The target was the flavodoxin domain of a menaquinone-dependent protoporphyrinogen IX oxidase from Eubacteriales, an enzyme of heme biosynthesis. The site lay where the end of a helix near the N terminus met the C-terminal helix, and the binder was a 113-residue nanobody. All structures and binding effects described here were predicted by a model, and none was measured in an experiment.

Target sequence: MSNIIVVYRSKTGFVKNYAEWIAKAVGADLREAKGVEITDLMKYDTIVYGGGLYAGGINGFRLIKKNLDQLKGKRLIVFTSGASPVRPEVVDEVKKHNLNPEEQKQVQFFMMRGGFNYNKLSPIDKFLMSLRKIQLKSIKNPDADARGMLAAYSQPVDFTREKNIEPVVKAILAK

Starting nanobody, numbered sequentially along its chain: DVQLQASGGGSVQAGGSLRLSCVASQNNITFSFMGWYRQVPGSQRERVALIDDDNAIYAGSVEGRFTISRDNAKNSIYLQMNNLKPEDSAVYYCRAWRDGSYWGQGTQVTVSS

Co-folded model of the target and the binder:
Amino acid sequence: MSNIIVVYRSKTGFVKNYAEWIAKAVGADLREAKGVEITDLMKYDTIVYGGGLYAGGINGFRLIKKNLDQLKGKRLIVFTSGASPVRPEVVDEVKKHNLNPEEQKQVQFFMMRGGFNYNKLSPIDKFLMSLRKIQLKSIKNPDADARGMLAAYSQPVDFTREKNIEPVVKAILAK
Amino acid sequence: DVQLQASGGGSVQAGGSLRLSCVASQNNITFSFMGWYRQVPGSQRERVALIDDDNAIYAGSVEGRFTISRDNAKNSIYLQMNNLKPEDSAVYYCRAWRDGSYWGQGTQVTVSS
Repeated sequence: MSNIIVVYRSKTGFVKNYAEWIAKAVGADLREAKGVEITDLMKYDTIVYGGGLYAGGINGFRLIKKNLDQLKGKRLIVFTSGASPVRPEVVDEVKKHNLNPEEQKQVQFFMMRGGFNYNKLSPIDKFLMSLRKIQLKSIKNPDADARGMLAAYSQPVDFTREKNIEPVVKAILAK
Repeated sequence: DVQLQASGGGSVQAGGSLRLSCVASQNNITFSFMGWYRQVPGSQRERVALIDDDNAIYAGSVEGRFTISRDNAKNSIYLQMNNLKPEDSAVYYCRAWRDGSYWGQGTQVTVSS
């Protein structure tokens, strides 16, 4: 039985790709977050949680966040994946949005670039991202991120790369 | 293009020892981490040991019996396998990571009762 578990919540598959790569690399158990309860996690020393990034929030993160007291003494690693390029200021903004300062001391946080597939979104998410599309079209001088995002609405993109897991694997190896 | 050369496999009776070696073809490349994996026919490859500069982790089934070590000067890793069991019989592969990963050719380990 492994002392490491990777739990993930993935709507479009990008987080699942990363979760699978991490679990195979380090020999972890792998589970989808649906149906996972805190008691399922208590037998592991290292818990890796991955969720997709939607409107700044990490999908399904409440499983970890509301149970942080019970998870004291365990290694907690959180990763998230979104369509935008991973920049230091973006990583900092997402971290602060999802974790208060005390929680940040308990969790190691990572971002890895995922992808975008508009046609695979739920009807509600499609509506929200259609509003985002209109917003992007209104920019007079769009930067490369804005132009790339607009193009992704018609041509799905997958920026996941196995190499991007290396910082997470190093964190798991660290004592 | 990096090639990993694995060696040291062979046949041994239960309770015996073997030492596997894995050497990278280029000495001027620094890998983030390296590891040993094994595969029994019909099963998925599983991680046996993983090491970076400071730390190592092991599969529960081999902990206390196997030791991974790394020689950065030679860009190599080793797996000392003690107290071998028939369940340890597999093809053993080395793997190294730098901006992606590379696999070595397998070396067969066979442990008879």

On the target, Val26, Val169 and Leu173 formed a nonpolar patch beside the charged Glu162, Glu166 and Lys170. The nanobody met this surface with its three binding loops, CDR1 to CDR3, and part of its framework. Each mutation was made in the running best, initially the starting design.

The first trial, leucine in place of Ile57, gave predicted binding on par with the running best. This CDR2 side chain kept its contact with target Leu173 but exchanged Val26 for Ile4, while binder Phe33 lost touch with Leu173. The rearranged packing apparently brought no net benefit, and isoleucine stayed.

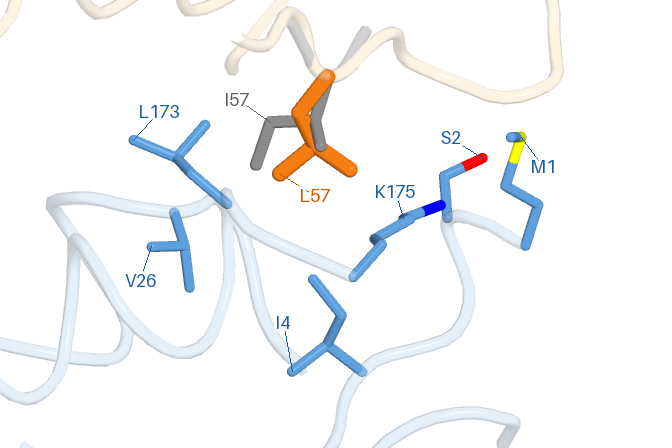
Leucine (orange) in place of binder Ile57 (gray), with target residues including Ile4, Val26 and Leu173 in blue. Here and below, any dashes link polar atoms that lie close in one sampled model; the text counts only contacts that most of the models share.

Histidine was tried in place of Leu50, and modeled binding dropped sharply. The leucine, in CDR2, had rested against target Val26 and Leu173, whereas the variant could not be placed reliably. A polar ring probably suited these hydrocarbon neighbors poorly.

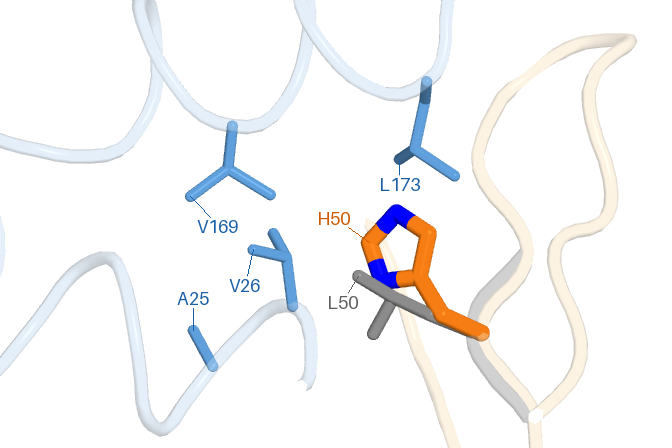
Histidine in place of Leu50, overlaid on the earlier pose near target Val26, Val169 and Leu173.

When phenylalanine in place of Gly100 was modeled, the complex was destabilized. The glycine backbone in CDR3 had formed a hydrogen bond to target Glu166, but the variant's position was uncertain. A bulky nonpolar ring may have been hard to accommodate on this charged surface.

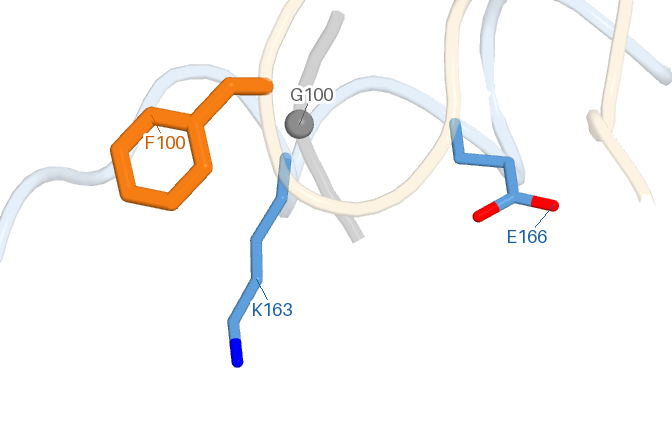
Phenylalanine in place of Gly100, with target Lys163 and Glu166.

The model suggested that tyrosine in place of Phe33 left affinity far lower than before. The original CDR1 ring had lain across target Glu166, Val169 and Leu173, and no dependable arrangement emerged for its replacement. The added hydroxyl may have crowded the patch or been buried without a partner.

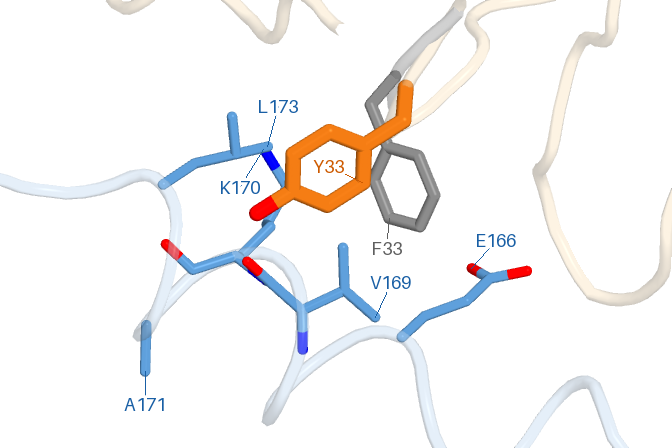
Tyrosine in place of Phe33, overlaid on the earlier pose near target Glu166, Val169 and Leu173.

Within the binder, alanine in place of Leu50 greatly decreased predicted affinity. The complex became poorly defined, plausibly because a methyl group could not reach target Val26 and Leu173 as leucine had. Together with the histidine result, this suggested a need for both bulk and nonpolar character.

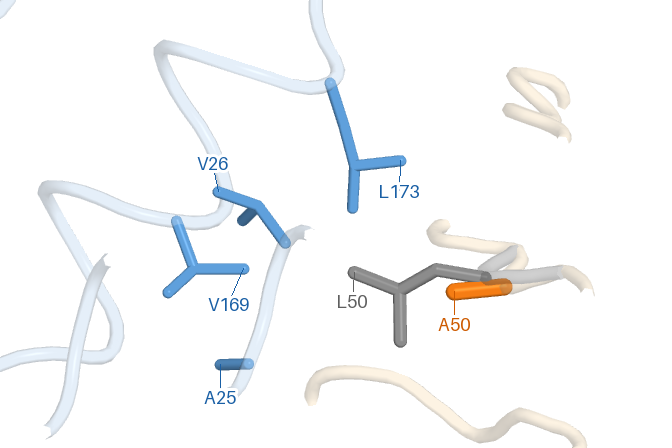
Alanine in place of Leu50, superimposed on the earlier pose beside target Val26 and Leu173.

With valine in place of Ala56, predicted binding was much looser than in the running best. This CDR2 alanine had only grazed target Lys175, and the variant had no trustworthy placement. So slight a contact did not explain the loss.

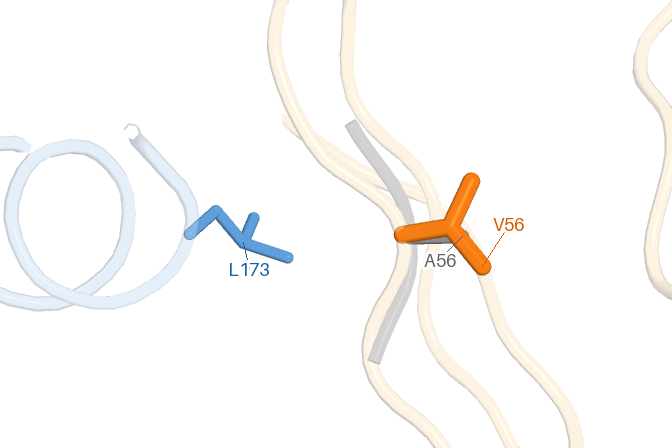
Valine in place of Ala56, overlaid on the earlier pose near target Leu173.

Aspartate was tried in place of Gly100, and binding held steady in the model. The backbone hydrogen bond to target Glu166 disappeared, and the new carboxylate lay near the similarly charged Glu162. Neither change looked helpful, yet aspartate fared better than phenylalanine had, perhaps because it was smaller and readily hydrated. Glycine was retained.

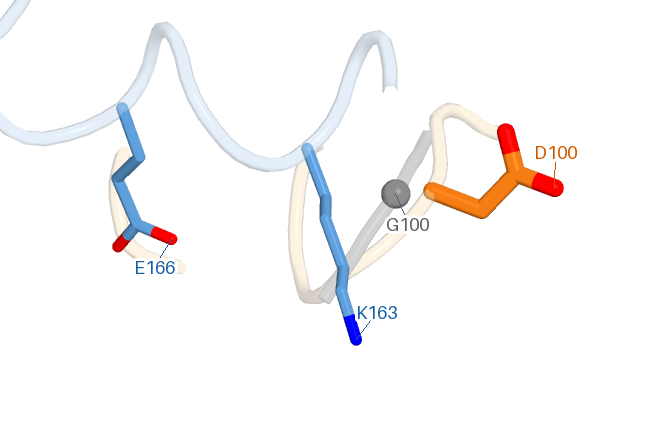
Aspartate in place of Gly100, with target Lys163 and Glu166.

When glutamine in place of Phe33 was modeled, the complex was strongly destabilized. No clear binding geometry replaced the ring's contacts with target Glu166, Val169 and Leu173. A flexible, polar amide was probably a poor substitute for a flat hydrophobic face.

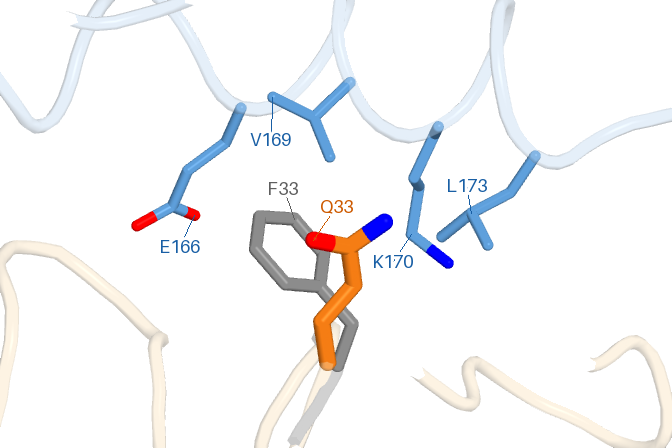
Glutamine in place of Phe33, superimposed on the earlier pose beside target Glu166, Val169 and Leu173.

The model indicated that glutamate in place of Asp52 left affinity much lower. The CDR2 aspartate had formed a salt bridge with target Lys170 and leaned on Leu173, while the variant's contacts could not be assigned. Since the charge was conserved, the extra methylene group seemed the likely difficulty.

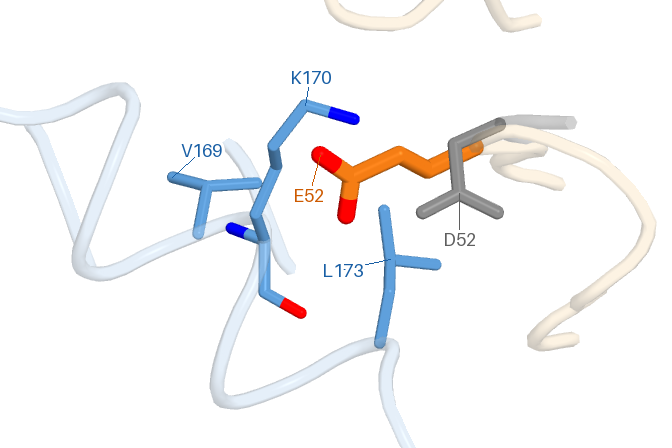
Glutamate in place of Asp52, overlaid on the earlier pose near target Lys170 and Leu173.

At the same binder position, histidine in place of Asp52 decreased predicted affinity and left the docking uncertain. A mostly neutral imidazole would not be expected to reproduce the salt bridge to target Lys170. The contacts did not reveal why it cost less than glutamate.

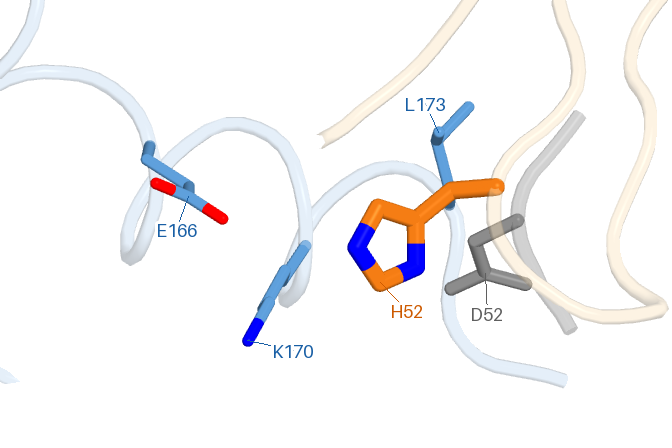
Histidine in place of Asp52, with target Glu166, Lys170 and Leu173.

The variant with histidine in place of Phe33 was predicted to bind far more loosely than the running best. It found no convincing position on the target. Histidine preserved a flat ring, but one presumably too small or polar for the surface that phenylalanine had covered at target Val169 and Leu173.

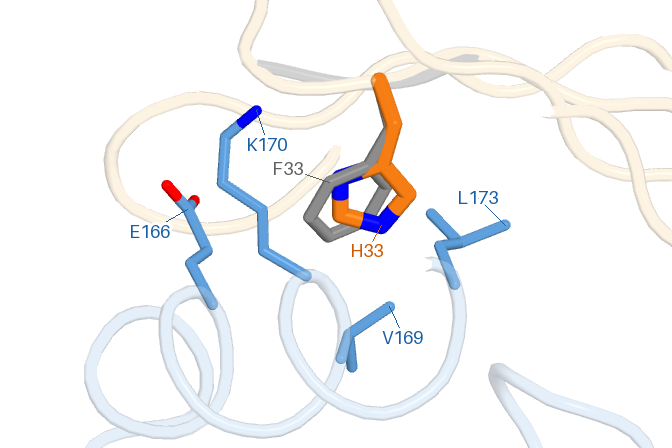
Histidine in place of Phe33, overlaid on the earlier pose near target Glu166, Val169 and Leu173.

Phenylalanine was tried in place of Trp97, and modeled binding rose markedly. In CDR3, tryptophan had packed against target Glu166 alone, whereas phenylalanine lay against Glu162, Lys163, Ile165 and Glu166. Charged residues carry hydrocarbon stems that can support a ring, and the smaller ring apparently fitted better among these stems and the isoleucine.

Elsewhere, binder Ser101 gained a hydrogen bond to target Glu162 and binder Asp52 gained packing against target Lys170, although binder Phe33 lost its contact with Leu173. The benefit may therefore have included a resettling of the wider interface. This variant became the running best.

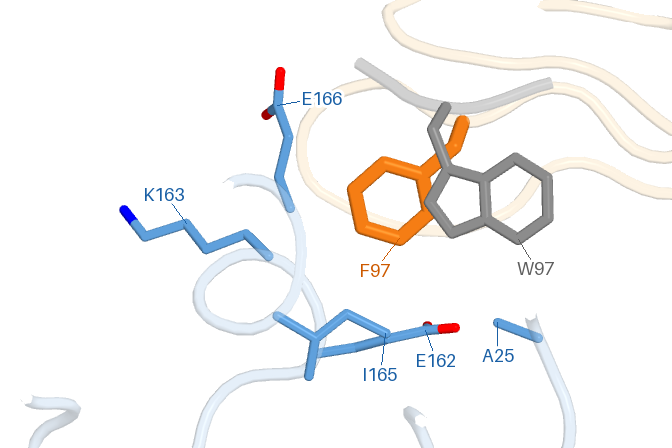
Phenylalanine in place of Trp97, with target Glu162, Lys163, Ile165 and Glu166.

When threonine in place of Asp52 was modeled on this new background, the complex was greatly destabilized. Aspartate had touched target Leu173 and paired with Lys170, but the threonine variant could not be positioned with confidence. All three replacements pointed to a need for negative charge on a short side chain.

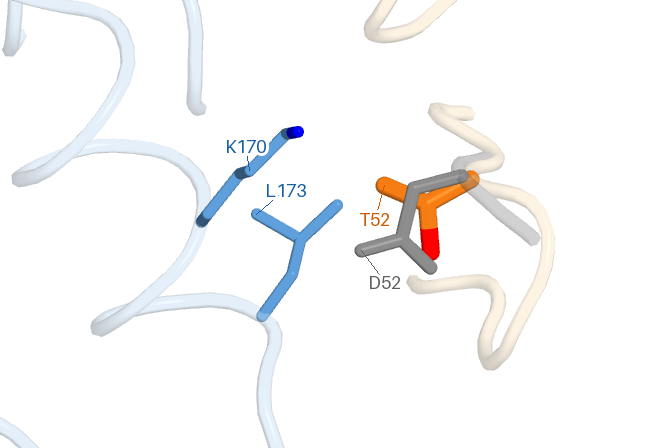
Threonine in place of Asp52, with target Lys170 and Leu173.

The model suggested that leucine in place of Phe33 left affinity far below its previous level. The ring had still packed against target Val169 in the running best, and without it the binding mode was unresolved. Hydrophobicity alone seemed insufficient, so the ring's shape probably mattered too.

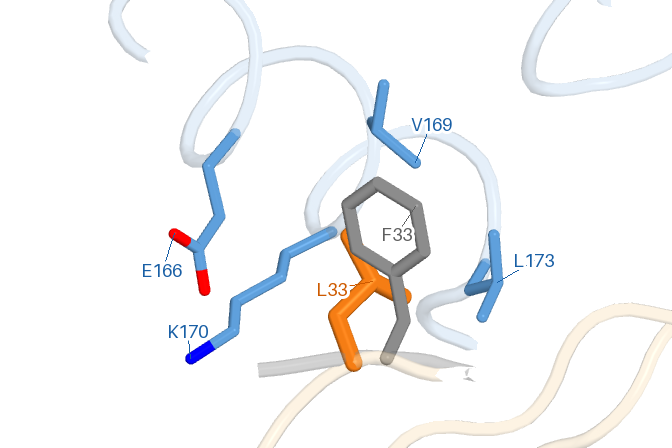
Leucine in place of Phe33, with target Glu166, Val169 and Leu173.

Within the binder's CDR3, alanine in place of Ser101 sharply decreased predicted affinity. Removing the hydroxyl abolished the hydrogen bond to target Glu162 and left only a glancing contact. Binder Ser32, Asp52 and Phe97 also lost packing against target Glu166, Lys170 and Glu162, respectively. New contacts with Glu166, from binder Phe33 and the Asp99 backbone, did not compensate. The serine's hydrogen bond may thus have helped align the whole interface.

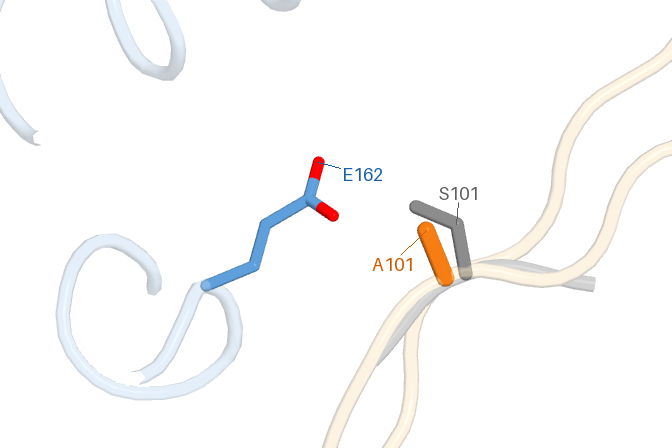
Alanine in place of Ser101, with target Glu162.

With aspartate in place of Thr30, computed binding was much looser than in the running best. Neither residue made a persistent target contact from this CDR1 position, although binder Phe97 lost its packing against target Ile165. The effect appeared indirect, and the local contacts did not explain it.

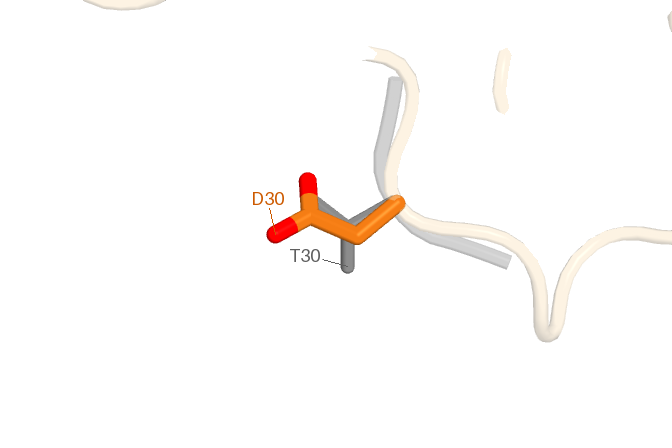
Aspartate in place of Thr30, with no target residue near enough to be drawn.

Aspartate was tried in place of Phe97, and binding fell steeply in the model. The variant had no well-defined seat on the target. The mutation removed the ring that had rested on target Ile165 and its charged neighbors, and probably brought a repelling charge toward Glu162 and Glu166.

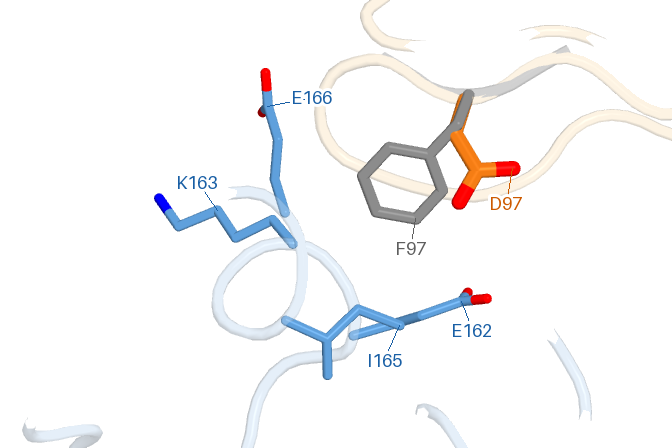
Aspartate in place of Phe97, overlaid on the earlier pose near target Glu162, Ile165 and Glu166.

When leucine in place of Ile57 was modeled again, now alongside binder Phe97, the complex was stabilized. Both isomers packed against target Leu173, so the contacts offered no clear reason for the gain. A mutation that had been neutral in the starting design helped here, perhaps because the nanobody sat slightly differently. It was carried forward.

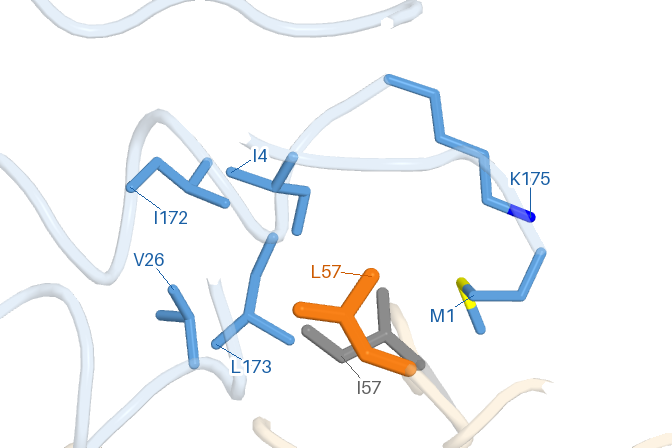
Leucine in place of Ile57, with target Ile4, Val26, Ile172 and Leu173.

The best design overall carried phenylalanine in place of Trp97 and leucine in place of Ile57. Its predicted binding was far better than that of the starting nanobody, and its interface was modeled with moderate confidence.

Final sequence: DVQLQASGGGSVQAGGSLRLSCVASQNNITFSFMGWYRQVPGSQRERVALIDDDNALYAGSVEGRFTISRDNAKNSIYLQMNNLKPEDSAVYYCRAFRDGSYWGQGTQVTVSS

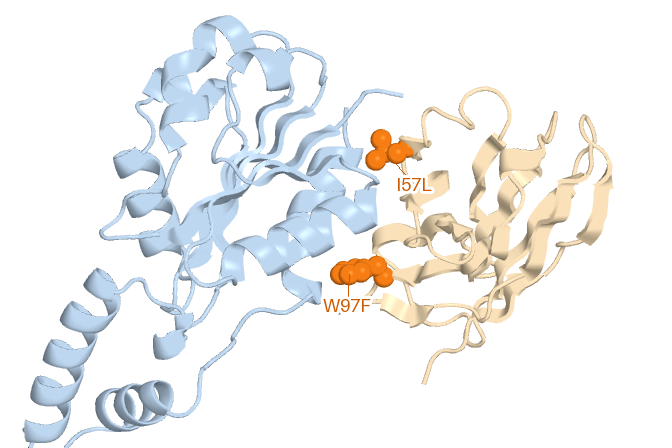
The final complex, with the target in pale blue, the binder in pale orange, and binder Leu57 and Phe97 as orange spheres.

Over the target's nonpolar patch, the predictions favored hydrophobic binder side chains of particular shapes: Phe33 against Val169, Leu50 against Val26 and Leu173, and, once Phe97 was present, Leu57 against Leu173. At binder position 97 they preferred a phenyl ring, lying among target Glu162, Lys163, Ile165 and Glu166, to either a larger ring or an acid.

The favored polar contacts were the short carboxylate of binder Asp52 with target Lys170 and the hydroxyl of binder Ser101 with target Glu162. Other contacts persisted but were never tested, including hydrogen bonds from binder Ser32 to target Glu166, those from framework Tyr37 and Arg47 to the target backbone at Ala25 and Val26, and a salt bridge from binder Arg95 to target Glu162.

In the binder, the predictions disfavored polar or aliphatic substitutes at position 33, a small or polar residue at 50, a longer or uncharged one at 52, a bulky ring at 100 and loss of the hydroxyl at 101. They also weighed against aspartate at 30 and valine at 56, even though those positions had little or no contact with the target.